The target, a DUF3168 domain-containing protein or one domain of it: MAESSEYELELAVMARVKADASFAGYCANRFFDRVPDNFSTFPYVAFGPSDNTPDDADCVYADEITFQIDVYSRGSGEAYGSAQVKKIASIIKKLLHDAEFSLTDNALANIQHRITRFRRESDGATNRAIMTFIATVELGD

The starting binder, a 73-residue minibinder: NENEENNAYLLEFARERYEALLARPGGITEKDIEFFAKLIEFLEEPPEEASEELLEAIREFYEELLAAYRAAQ

The site centred on target residues Ala19 to Arg30, a stretch of helix and loop rich in small side chains, together with the loop around Thr41. The binder faced it with helices 1 and 2. Nothing here rests on measurement: every structure and every effect on binding was computed.

## Round 1: Glu2Pro

Glu2, at the start of binder helix 1, lay against target Thr41 and hydrogen-bonded to it. The Glu2Pro variant was predicted to be a stronger binder than the starting design, and the change was kept. Proline only grazed Thr41, so the contacts did not explain the gain. Its rigid ring may have suited the first turn of the helix.

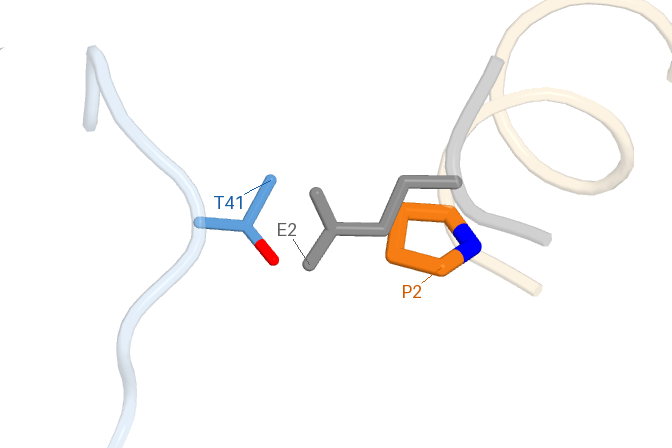
Glu2Pro beside target Thr41, with the old side chain gray, the new one orange and target residues blue. Dashes in these pictures mark polar contacts in a single prediction; the discussion ignores those that don't recur across predictions.

## Round 2: Phe35Leu

Phe35, in helix 2, rested on target Ala21. The predicted affinity of the Phe35Leu variant came out far behind the best design so far. It could not be placed reliably on the target. Alanine offers only a methyl group, and covering it may have required the reach of an aromatic ring.

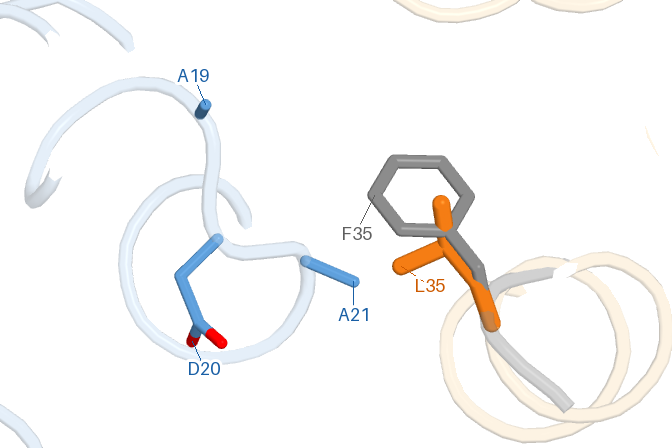
Phe35Leu laid onto the earlier pose, near target Ala19, Asp20 and Ala21.

## Round 3: Tyr9Phe, Leu39Met and Phe42Tyr

Binder Tyr9 lay against target Ala28 and Asn29, Leu39 grazed Ala21, and Phe42 covered Gly25 and Tyr26. With Tyr9Phe, Leu39Met and Phe42Tyr together, predicted binding worsened sharply, and no dependable pose emerged. A hydroxyl at position 42 might have been hard to bury, but the round could not separate the changes.

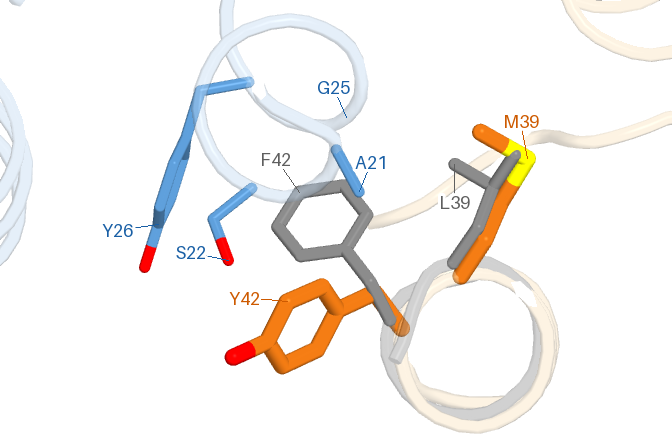
Phe42Tyr and Leu39Met laid onto the earlier pose, near target Ala21, Ser22, Gly25 and Tyr26.

## Round 4: Leu39Trp

Leu39, in helix 2, made only glancing contact with target Ala21. The Leu39Trp variant was a weaker binder in the model than the best design so far. Tryptophan reached target Ala24, but the binder shifted: Leu10 and Phe13 left Ala24, and Tyr9 no longer lay against Asn29. The bulky ring probably displaced helix 1.

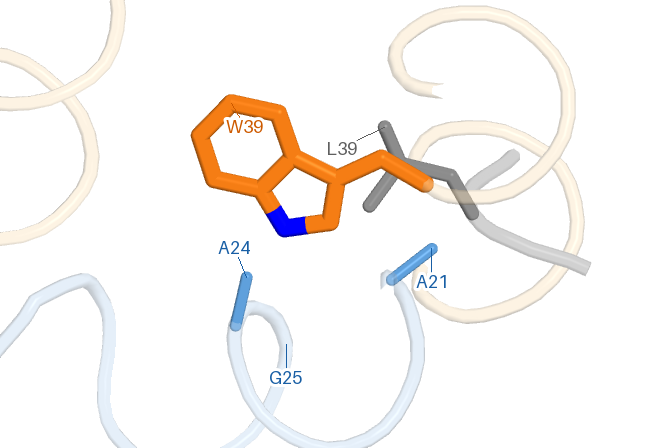
Leu39Trp near target Ala21, Ala24 and Gly25.

## Round 5: Pro2Glu, Leu10Asn and Phe13Met

In helix 1, Pro2 brushed target Thr41, Leu10 touched Ala24, and Phe13 covered Ala19 and Ala24. The computed affinity of the variant carrying Pro2Glu, Leu10Asn and Phe13Met fell far behind, and its position on the target was uncertain. The helix plausibly lost too much nonpolar surface, though no single change could be blamed.

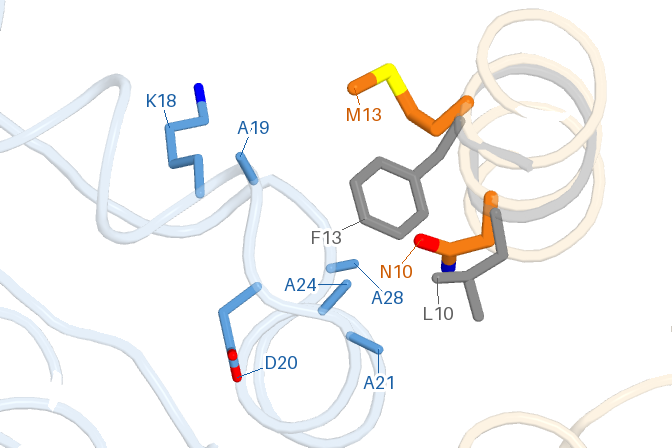
Phe13Met and Leu10Asn laid onto the earlier pose, near target Ala19, Ala21, Ala24 and Ala28.

## Round 6: Arg17Phe

Arg17, further along helix 1, just reached target Ala19. Predicted binding with Arg17Phe worsened greatly, and the model settled on no reliable arrangement. So slight an original contact did not explain this. A rigid ring may have fitted the interface edge less easily than a flexible, charged chain.

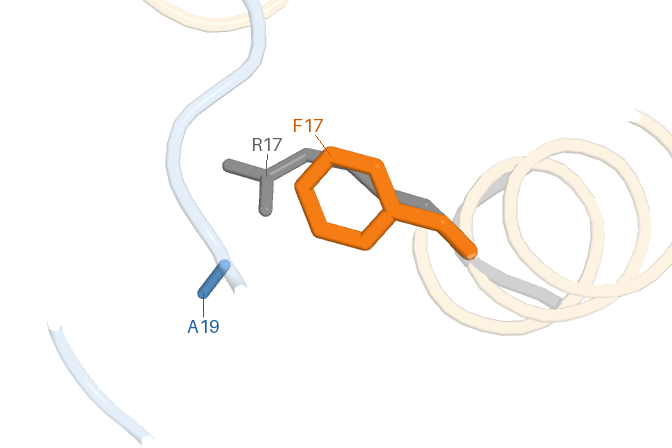
Arg17Phe laid onto the earlier pose, beside target Ala19.

## Round 7: Tyr9Phe

This time Tyr9, which lay against target Ala28 and Asn29, was changed alone. The Tyr9Phe variant was predicted to bind about as well as the best design so far, and was not kept. Phe9 touched Ala28 and Arg30 in a shifted pose. Leu10 moved from target Ala24 to Ala28, while Phe13 left Ala19 and gained Ala28 and Asn29. The hydroxyl seemed dispensable, which pointed suspicion in round 3 toward the helix 2 changes.

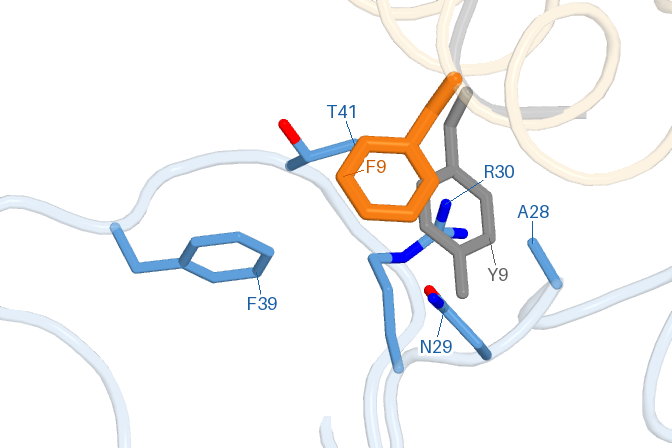
Tyr9Phe near target Ala28, Asn29, Arg30 and Thr41, with the old binder laid onto the new pose.

## Round 8: Pro46Asn

Pro46, in the loop after helix 2, had no lasting contact with the target. The predicted affinity of the Pro46Asn variant came out far ahead, making it the best design so far.

Asn46 itself only brushed target Tyr26, but the binder shifted. Glu5 now lay against target Thr41 and hydrogen-bonded to it, and Tyr9 exchanged its packing on Asn29 for a hydrogen bond. Leu10 left Ala24, and Phe13 left Ala19. Proline restricts the backbone, so its removal may have let the loop relax and the whole binder sit better.

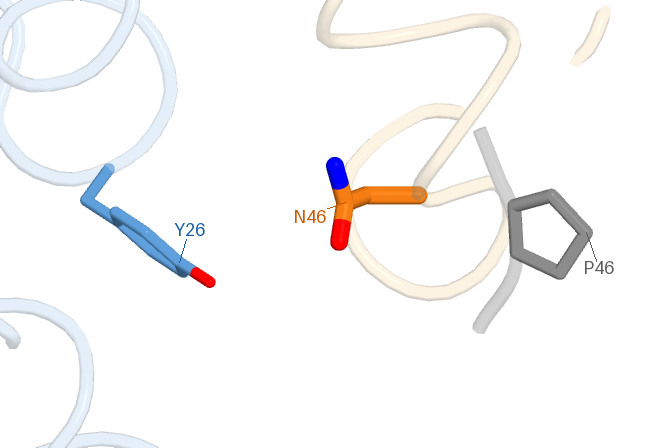
Pro46Asn beside target Tyr26, with the old binder laid onto the new pose.

## Round 9: Glu49Gly

Glu49, in the same loop, rested on target Tyr26 and hydrogen-bonded to Gln84, although it also lay near the like charge of Glu78. Modelled binding with Glu49Gly worsened. Glycine made no lasting contact, and the binder shifted, undoing the helix 1 rearrangement of round 8. The glutamate probably helped anchor that pose, outweighing any repulsion.

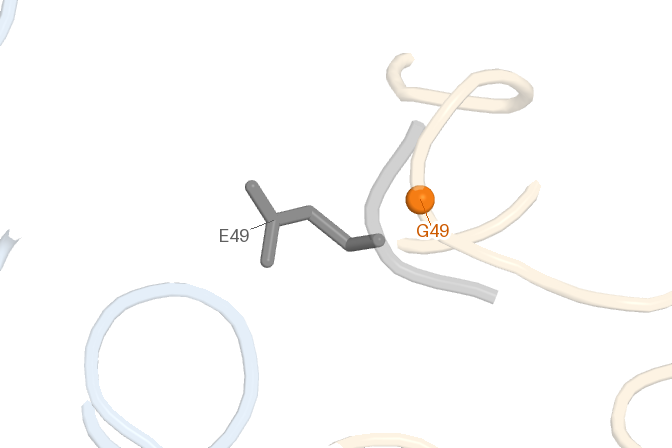
Glu49Gly with the old binder laid onto the new pose and no target residue close enough to draw.

## Round 10: Glu5Pro

Glu5, in helix 1, lay against target Thr41 and formed a hydrogen bond with it. The Glu5Pro variant was computed to be an equivalent binder to the best design so far, and was not adopted. Proline only skimmed Thr41, while binder Glu48 came to rest against target Glu78. As in round 1, a glutamate bond to Thr41 appeared expendable.

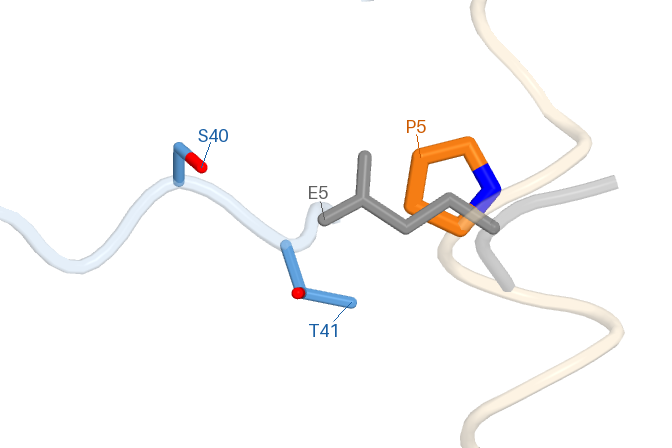
Glu5Pro near target Ser40 and Thr41.

## Round 11: Phe35Leu

Phe35 now spanned target Ala19, Ala21 and Ala24. The predicted affinity of the Phe35Leu variant came out far behind. Leucine only grazed Ala19 and Ala21, and the binder shifted. Leu10 moved onto target Ala24 and Gly25, while Glu5 and Tyr9 lost their hydrogen bonds to Thr41 and Asn29. The smaller side chain apparently could not cover the alanine patch.

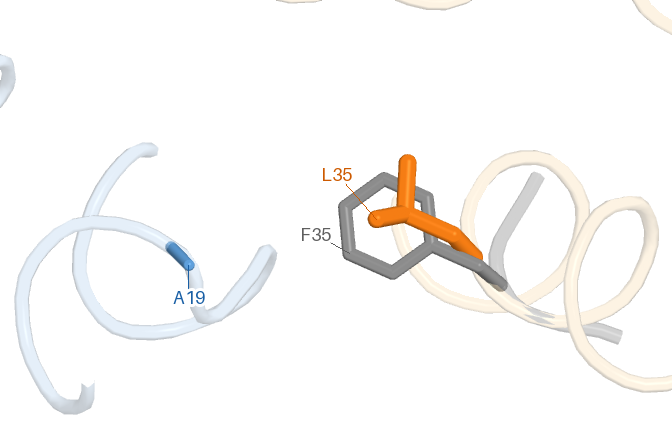
Phe35Leu beside target Ala19, with the old binder laid onto the new pose.

## Round 12: Glu5Leu, Phe42Leu and Glu48Gln

Binder Glu5 bonded to target Thr41, Phe42 covered Ser22, Gly25 and Tyr26, and Glu48 lay near the like-charged Glu78. With Glu5Leu, Phe42Leu and Glu48Gln, computed binding worsened steeply, leaving no trustworthy pose. Glycine leaves backbone exposed for a flat ring to lie on, so Phe42Leu was a plausible cause, but it was not tested alone.

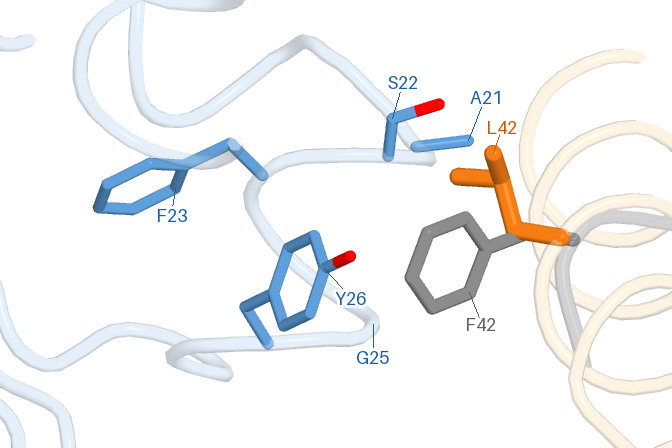
Phe42Leu laid onto the earlier pose, near target Ser22, Gly25 and Tyr26.

## Round 13: Asn6Phe

Asn6, in helix 1, hydrogen-bonded to target Arg30. The Asn6Phe variant was predicted to be a much weaker binder than the best design so far, and could not be positioned with confidence. Phenylalanine cannot replace that bond, and its bulk probably crowded a spot suited to a small polar group.

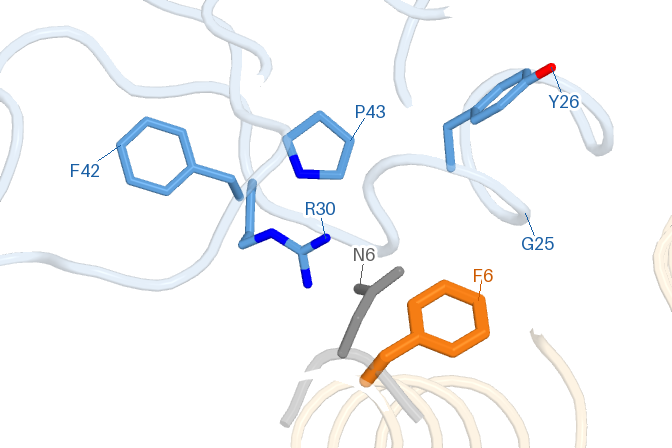
Asn6Phe near target Gly25, Tyr26, Arg30, Phe42 and Pro43.

## Round 14: Asn3Leu, Lys31Ala and Ala57Gly

Asn3, Lys31 and Ala57, in helices 1, 2 and 3 respectively, made no persistent target contacts. The modelled affinity of the variant with Asn3Leu, Lys31Ala and Ala57Gly came out ahead, and all three changes were carried forward. The new residues made no steady contact either, although Leu10 now reached target Gly25. The benefit was presumably indirect and could not be assigned to one change.

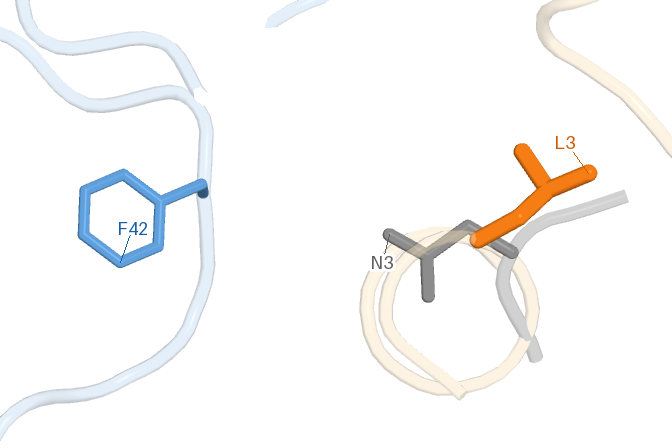
Asn3Leu near target Phe42.

## Round 15: Leu10Asn

Leu10 sat against target Gly25 and Ala28. Predicted binding with Leu10Asn worsened markedly, with no reliable placement of the binder. A polar amide would probably lose its water here without finding a partner. This change alone might therefore have accounted for round 5.

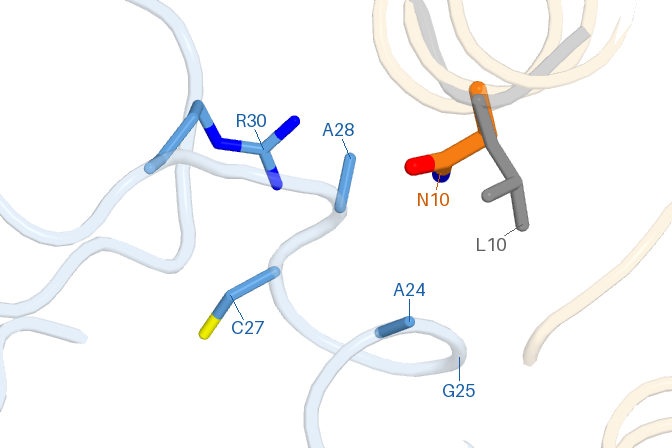
Leu10Asn laid onto the earlier pose, near target Ala24, Gly25, Ala28 and Arg30.

## Round 16: Phe35Leu

In the current design, Phe35 lay across target Ala21 and Ala24. The Phe35Leu variant was a far weaker binder in the prediction, and its pose was uncertain. Agreement with rounds 2 and 11 suggested that this position needed size and a flat face as well as hydrophobicity.

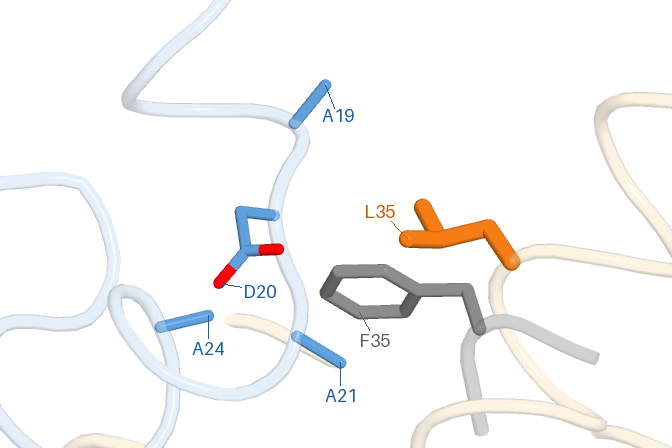
Phe35Leu near target Ala19, Asp20, Ala21 and Ala24.

## Round 17: Leu43Gln

Leu43, in helix 2, lightly touched target Gly25. The predicted affinity of the Leu43Gln variant came out about even with the best design so far, and the change was not kept. Glutamine made no lasting contact, while binder Asn6 gained a hydrogen bond to the backbone of target Tyr26. Position 43 seemed peripheral enough to accept a polar residue.

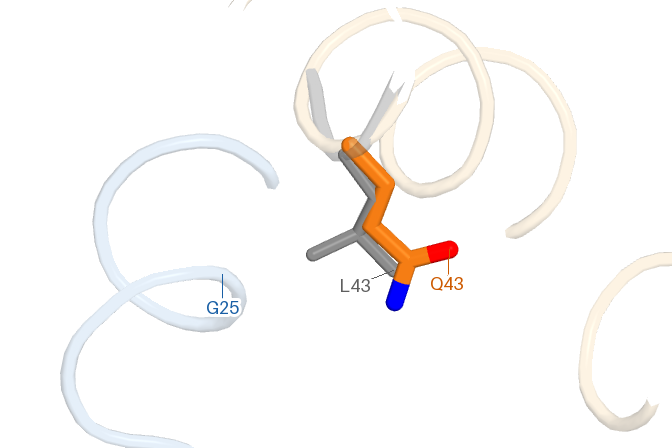
Leu43Gln beside target Gly25.

## The resulting design

The best design overall carried Glu2Pro, Asn3Leu, Lys31Ala, Pro46Asn and Ala57Gly. It was predicted to bind far better than the starting design, with a confidently modelled interface.

Its sequence was: NPLEENNAYLLEFARERYEALLARPGGITEADIEFFAKLIEFLEENPEEASEELLEGIREFYEELLAAYRAAQ

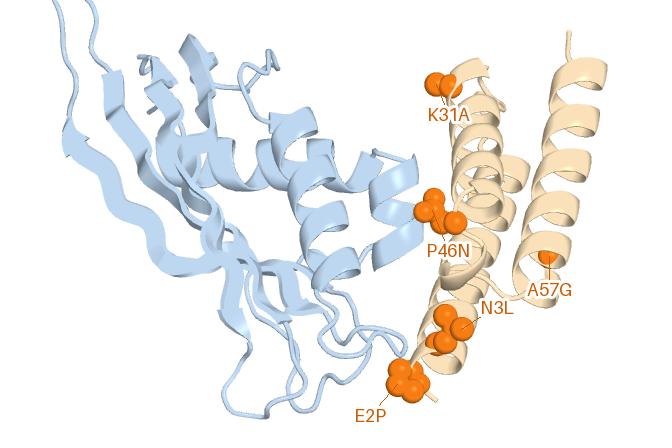
The final complex, with the target pale blue, the binder pale orange and side chains that differ from the start as orange spheres.

## What the target wants

The predictions favored large nonpolar side chains over the target's small ones: binder Phe35 on Ala21 and Ala24, and Leu10 on Gly25 and Ala28. Phe42 covered target Ser22, Gly25 and Tyr26, and Phe13 met Ala28 and Asn29, although these two were only ever changed alongside other residues. Either aromatic residue tried at position 9 served beside target Ala28 and Arg30.

Around this core, the predictions favored a small hydrogen-bonding residue at position 6 for target Arg30, and Glu49 against Tyr26 and Gln84. Binder Glu48 formed a salt bridge with target Lys87, whose value was not tested separately. Asparagine in place of proline at position 46 gave the largest predicted gain, probably by freeing the loop, whereas positions 5 and 43 tolerated the loss of their contacts.

The changes to avoid, by these predictions, were shrinking Phe35, making position 10 polar, removing the side chain of Glu49, and placing bulky rings at positions 6, 17 or 39.